# Pairing a minibinder with a peptidase strand and helix

An exposed β-strand offers backbone hydrogen bonds to almost any partner, so recognition also requires side chains that fit its surroundings. On this target, a peptidase or one domain of it, the strand lies beside a helix that mixes hydrophobic and charged residues. An 80-residue minibinder has to accommodate both.

Target sequence: MRGTDVTINTADDQAQRRSTITHELVHDERQVFPRDRVLRAREERTVETIAARRLITLEALADALRWTRHEREAAAELWVDVPMLVTFIQSMTDAERDWLNAVLADD

Starting binder: DPRGVTLTFSLRREGDRVTVTNYVDGEPVATVDMPYDDFVALIRSLALAPDAEEILAVFRANPRFRRPMAEALARRLARR

All structures and outcomes here are a prediction model's view of the interface, not laboratory measurements.

At the start, binder V5, L7, F9 and L11 pair through their backbones with target T10, I8, V6 and T4, respectively. The binder's first helix lies along the target helix, and its second reaches target T10 and R17. Each design is made from and compared with the reference, the best design so far.

## Design 1: V18->A + I43->L

With V18->A + I43->L, the binder is predicted to bind more tightly, and it becomes the reference. In the first helix, I43 rests against target I21, whereas leucine also reaches target V6 and L25. Moving the branch farther from the backbone seems to let it bridge the target's strand and helix. Position 18, in the second strand, has no lasting target contact either way, so leucine is the likelier contributor, though it is not tested alone.

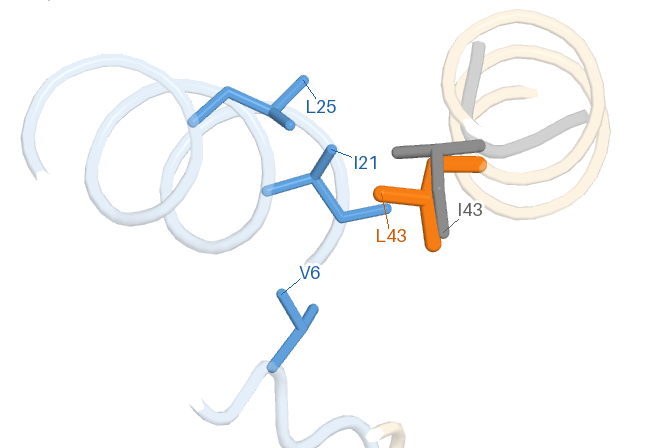
I43->L beside target V6, I21 and L25, with the old side chain gray, the new one orange and target residues blue. In every panel, a dashed line is a polar contact in that particular model; a bond that most other predictions lack is treated as absent in the text.

## Design 2: L7->F + T8->R + Y23->T

Predicted affinity falls with L7->F + T8->R + Y23->T, and the reference stays. In the first strand, F7 keeps its pairing with target I8 and adds packing against target T10. Arginine at 8 loses threonine's hydrogen bond to target T7 and only skims the strand, perhaps being too long for so close a partner. Binder position 23 stays outside the interface.

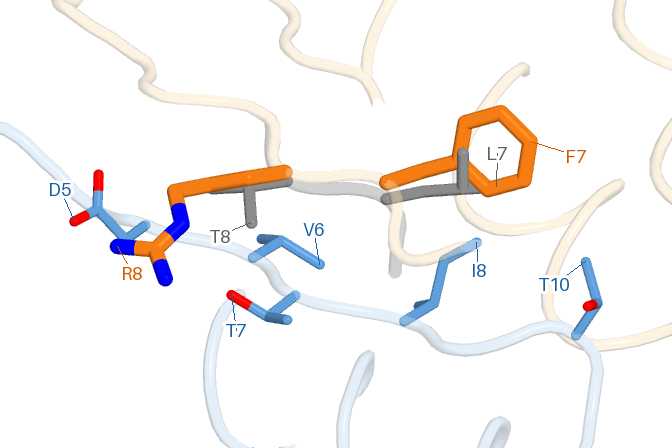
L7->F + T8->R opposite target D5, V6, T7, I8 and T10.

## Design 3: L7->F + Y36->R

L7->F + Y36->R is predicted to be very harmful and is dropped. In the reference, L7 lies against target I8, and Y36 in the first helix hydrogen-bonds to target D28. The model cannot place the variant reliably, so contacts cannot tell us which mutation is responsible.

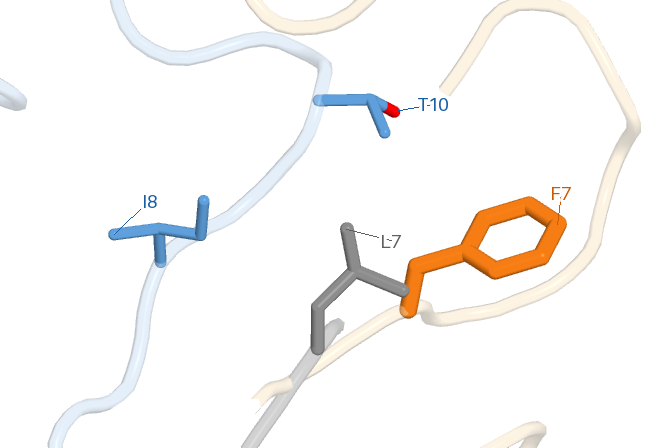
L7->F near target I8 and T10, with the variant laid onto the reference pose.

## Design 4: A47->W + I55->A

The model finds A47->W + I55->A far less likely to bind, so neither is kept. In the first helix, A47 touches target R18, while tryptophan spreads onto target R17 and I21 too. In the second helix, shortening I55 preserves contact with target T10 but gives up target R17. Crowding by the indole, lost support for the arginine's hydrocarbon stem, or both could explain the drop.

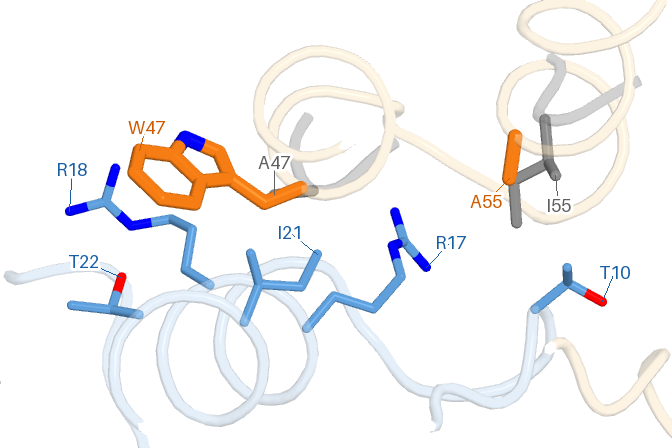
A47->W + I55->A among target T10, R17, R18, I21 and T22.

## Design 5: S10->N + R13->Y

S10->N + R13->Y, both in the first strand, is predicted to diminish binding and is set aside. Asparagine preserves serine's hydrogen bond to target D5, and tyrosine gains one to target Q31, where R13 had only glancing contacts. However, binder L11 loses its packing against target D28, and binder L43 against target I21. Those losses may outweigh the new bond.

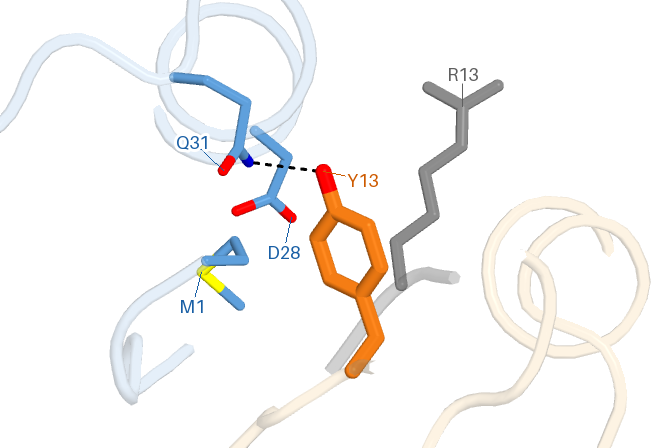
R13->Y with target M1, D28 and Q31.

## Design 6: R12->P + E14->D

The R12->P + E14->D variant is predicted to bind more weakly, leaving the reference unchanged. R12's faint contacts with target M1 and G3 disappear, and position 14 has no stable contact in either form. Proline suits strands poorly, and a distorted first strand might explain why binder L43 and L46 lose target V6 and I8, respectively.

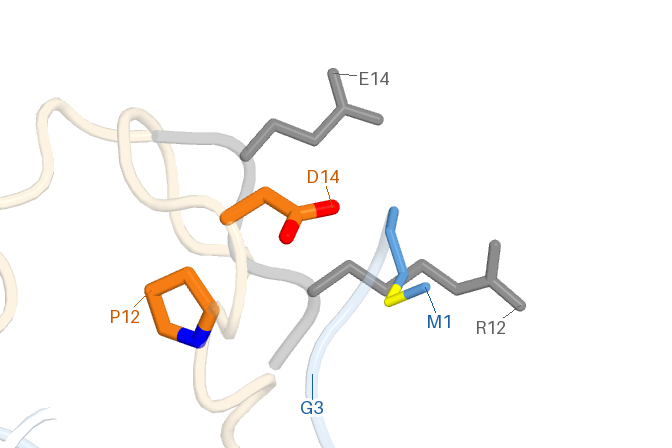
R12->P + E14->D near target M1 and G3, with the old binder laid onto the new pose.

## Design 7: R3->I + G4->Q + R13->K

Predicted affinity falls sharply with R3->I + G4->Q + R13->K, and all are discarded. In the opening loop, R3 lies against target A11 and forms a salt bridge with target D12. Isoleucine instead makes a backbone hydrogen bond to target T10, while Q4 takes over contact with target A11. K13 remains as peripheral as R13. Losing the charge pair or glycine's flexibility may be costly.

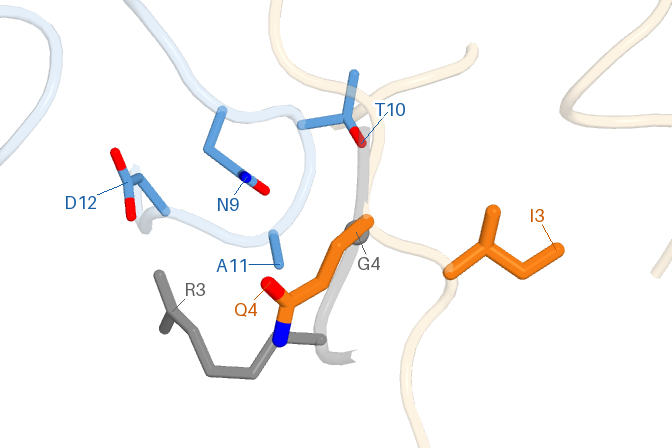
R3->I + G4->Q beside target N9, T10, A11 and D12.

## Design 8: L7->F + S10->T

L7->F + S10->T is predicted to be harmful and is not retained. Threonine keeps serine's hydrogen bond to target D5. F7 again adds contact with target T10, while binder R3 and T8 lose packing against target A11 and D5, respectively. Phenylalanine has now fared poorly with different partners, suggesting that its ring fits less well than leucine despite touching more.

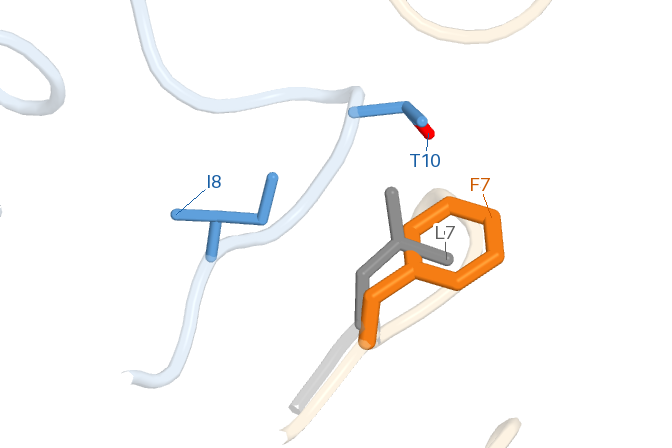
L7->F against target I8 and T10.

## Design 9: V5->T + L7->V

With V5->T + L7->V, the binder is less likely to bind, by the model, and the reference stands. Both positions keep their backbone pairing, and V7 still meets target I8. Packing against target D28 passes from binder L11 to Y36. These contacts do not clearly explain the decline.

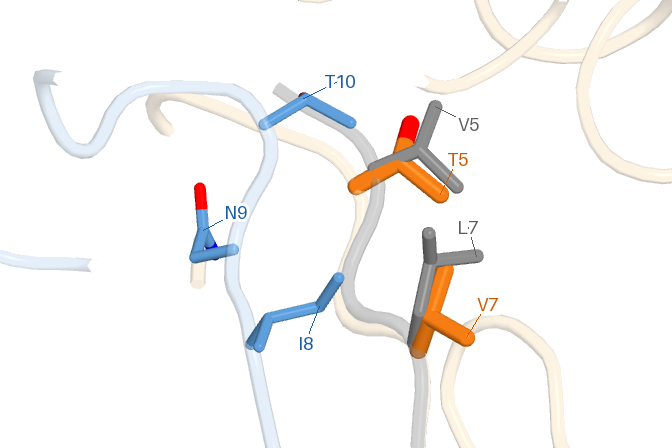
V5->T + L7->V along target I8, N9 and T10.

## Design 10: E14->F + R44->H

E14->F + R44->H is predicted to boost binding, and both are carried forward. Position 14, in the first strand, still lacks a persistent target contact, while histidine in the first helix newly grazes target L25. Elsewhere, binder F9 gains packing against target I8 and binder A47 against target R17, although Y36 loses its hydrogen bond to target D28. The benefit may be indirect, since the mutated residues' own contacts explain little.

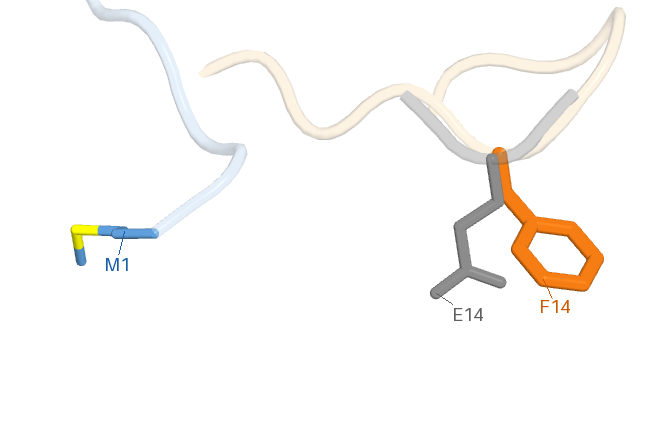
E14->F shown with target M1.

## Design 11: L43->I + P50->T

The L43->I + P50->T variant is predicted to bind much more weakly and is rejected. Restoring isoleucine keeps target I21 but surrenders target V6 and L25. Loop position 50 only brushes target Q14 and R17 either way. This mirrors design 1 and supports leucine as a hydrophobic bridge, although losing proline's rigidity could also contribute.

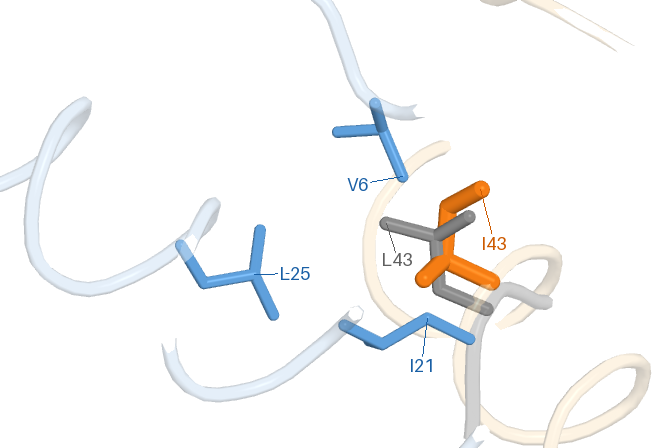
L43->I facing target V6, I21 and L25.

## Design 12: R13->A + A47->L

R13->A + A47->L is predicted to diminish binding greatly, so the reference holds. Beforehand, R13 hardly reaches target D28, while A47 sits against target R17 and R18. The variant has no dependable pose to inspect. Together with design 4, it hints that position 47 has little room, though neither design isolates that mutation.

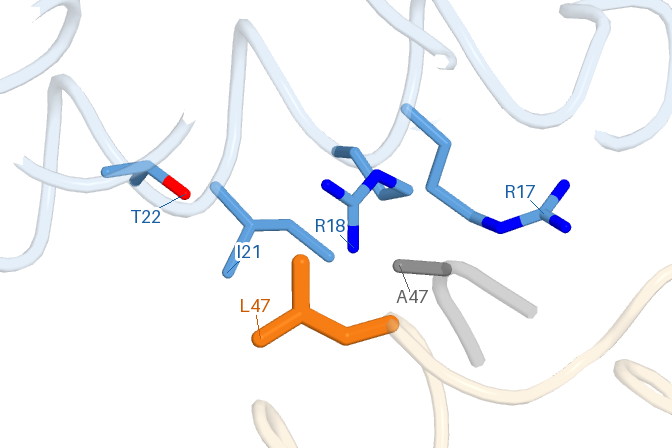
A47->L near target R17, R18, I21 and T22.

## Design 13: S10->A + Y36->R + E53->Q

Predicted affinity rises with S10->A + Y36->R + E53->Q, giving a new reference. Y36 only skims target L25, D28 and E29, whereas arginine forms a salt bridge with target D28. Binder R13 also gains a hydrogen bond to that aspartate's backbone. A10 gives up the hydrogen bond to target D5, and position 53 remains off the interface.

A positive charge plausibly suits this acidic end of the target helix. Y36->R also appears in design 3, so that result probably reflects L7->F or the different background.

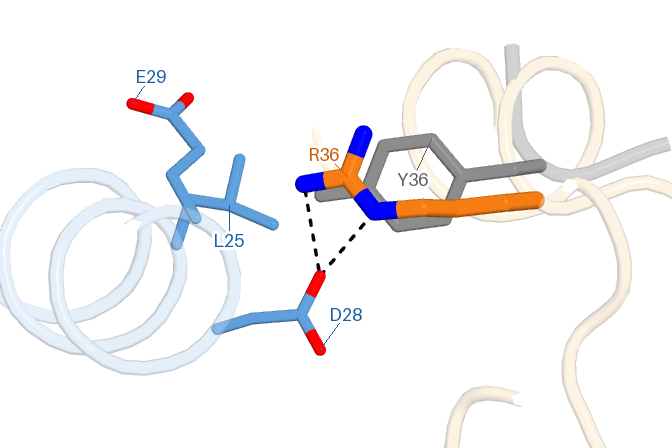
Y36->R beside target L25, D28 and E29.

## Design 14: T8->I + A10->S + L43->M

T8->I + A10->S + L43->M is predicted to be strongly harmful, and none is kept. Isoleucine lacks the hydroxyl that bonds to target T7, and serine does not recover its bond to target D5. Methionine reaches target I21 and L25 but misses target V6, as I43 did. Shape at 43 and polarity at 8 may both matter.

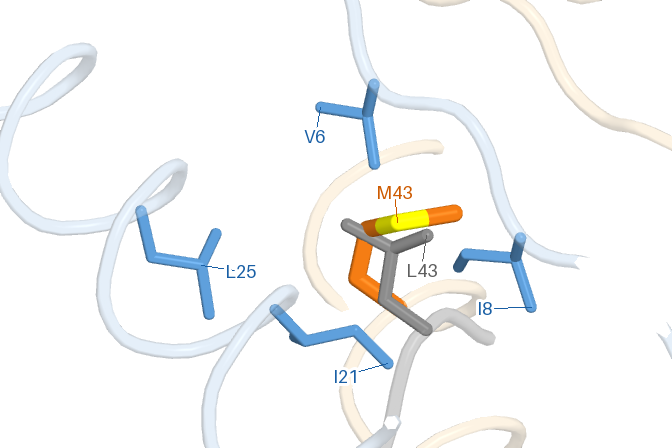
L43->M among target V6, I8, I21 and L25.

## Design 15: A10->R + P50->W

Predicted affinity is about unchanged by A10->R + P50->W, and the reference stays. Both original residues make only slight contact. Arginine adds packing and a salt bridge with target D5, and tryptophan settles against target Q14. These gains may be offset by the cost of desolvating and ordering large side chains.

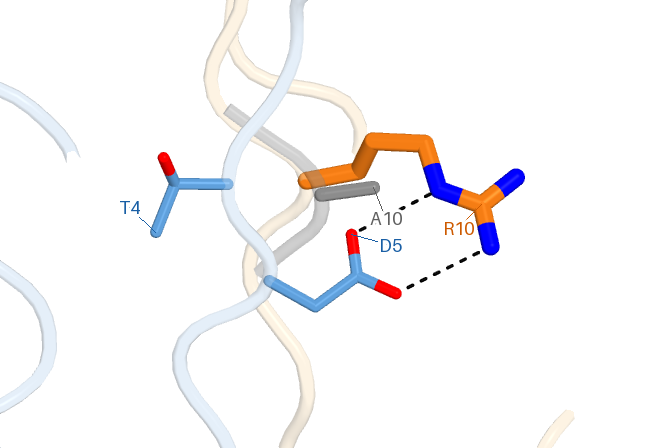
A10->R opposite target T4 and D5.

## Design 16: D1->S + R3->G

D1->S + R3->G is predicted to be harmless but offers no clear gain and is not adopted. Serine newly brushes target N9 and A11, and position 3 only grazes target A11 before and after. In this reference R3 has no salt bridge to lose, which may explain the contrast with design 7.

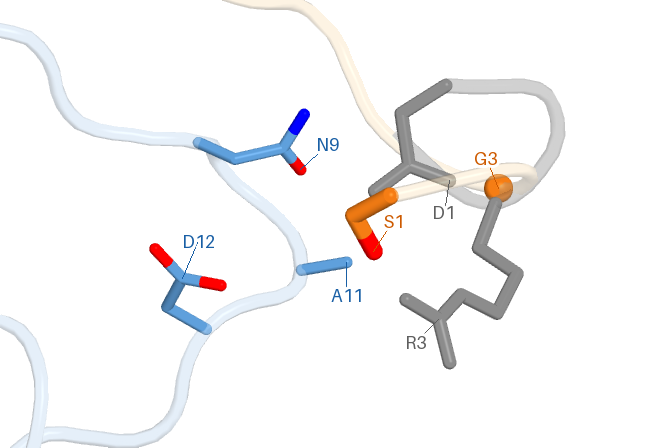
D1->S + R3->G near target N9, A11 and D12.

## Design 17: T6->N + L48->N

By the model, T6->N + L48->N makes binding far less likely, and both are dropped. N6 preserves the hydrogen bond to target N9. At the end of the first helix, N48 keeps the backbone bond to target Q14 but loses leucine's packing against target W79. A polar amide is probably a poor partner for that ring, though binder T8 and R13 also lose their hydrogen bonds to the target.

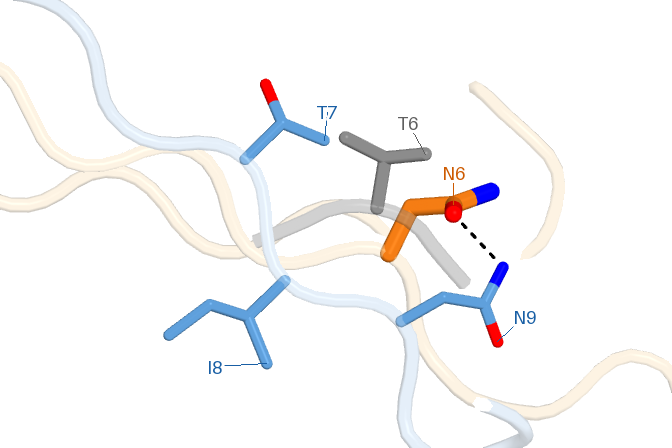
T6->N alongside target T7, I8 and N9.

## Design 18: L7->V + R36->G

With L7->V + R36->G, predicted affinity falls steeply, and the reference is retained. Glycine removes the salt bridge to target D28, and the binder strand slips by two residues: position 7 pairs with target T10 instead of I8, F9 with target I8, and L11 with target V6. V7 keeps the original register in design 9, so glycine may promote the slip by removing an anchor or loosening the helix.

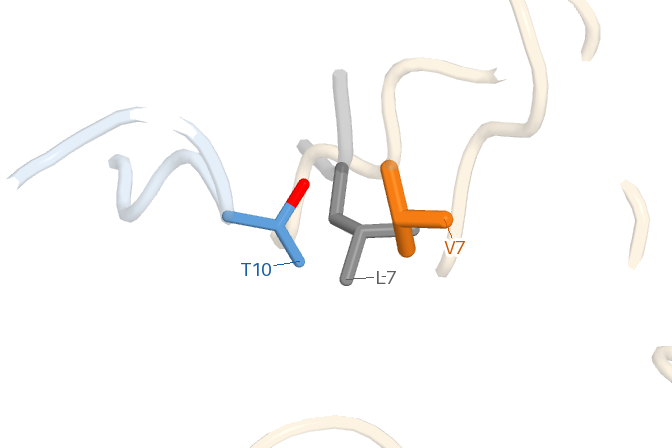
L7->V at target T10, with the old binder laid onto the new pose.

## Design 19: V5->L + L7->P + R13->L

The V5->L + L7->P + R13->L variant is predicted to bind far more weakly and is discarded. The strand slips again. Position 5 lets go of target T10, position 7 moves there from target I8, and position 13 leaves target D28 to pair with target T4. Proline has no backbone NH to donate, which likely disfavors the original pairing.

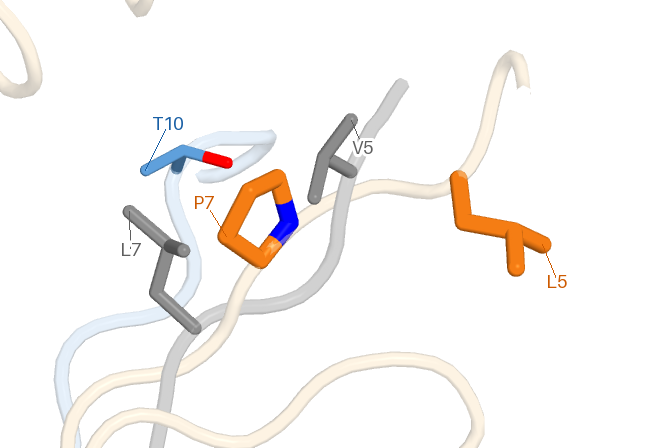
V5->L + L7->P near target T10, with the old binder laid onto the new pose.

## The resulting binder

Design 13 is the best overall, carrying S10->A + E14->F + V18->A + Y36->R + I43->L + R44->H + E53->Q. It is predicted to bind much more tightly than the start, and the model is confident in its interface.

Final binder: DPRGVTLTFALRRFGDRATVTNYVDGEPVATVDMPRDDFVALLHSLALAPDAQEILAVFRANPRFRRPMAEALARRLARR

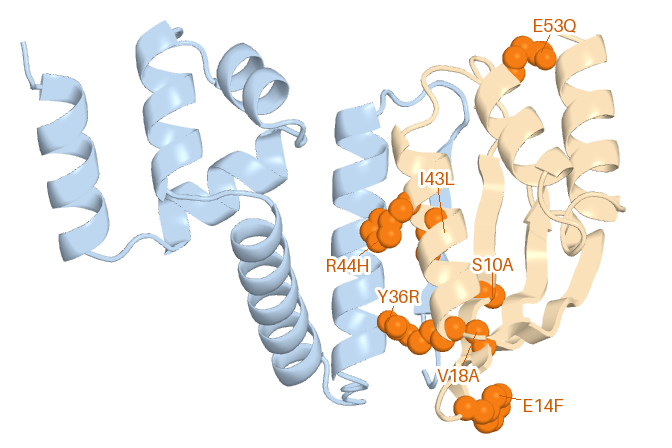
The final complex, with the target pale blue, the binder pale orange and side chains that differ from the start as orange spheres.

## What this target wants from a binder

The predictions favor a strand held in register by the backbones of binder V5, L7, F9 and L11. Leucine is preferred at 7, against target I8, and threonine at 8 supplies a hydroxyl for target T7. Along the first helix, they favor arginine at 36 for target D28, leucine at 43 to span target V6, I21 and L25, a small residue at 47, and a hydrophobic one at 48 for target W79. Binder I55 supports target T10 and R17 from the second helix.

Because mutations come in groups, these preferences are inferences. The predictions argue against proline in the pairing strand, phenylalanine or valine at 7, glycine at 36, isoleucine or methionine at 43, and bulk at 47. Extra contacts at binder positions 10 and 50 bring no clear predicted gain, so strand register and a close hydrophobic fit deserve attention first.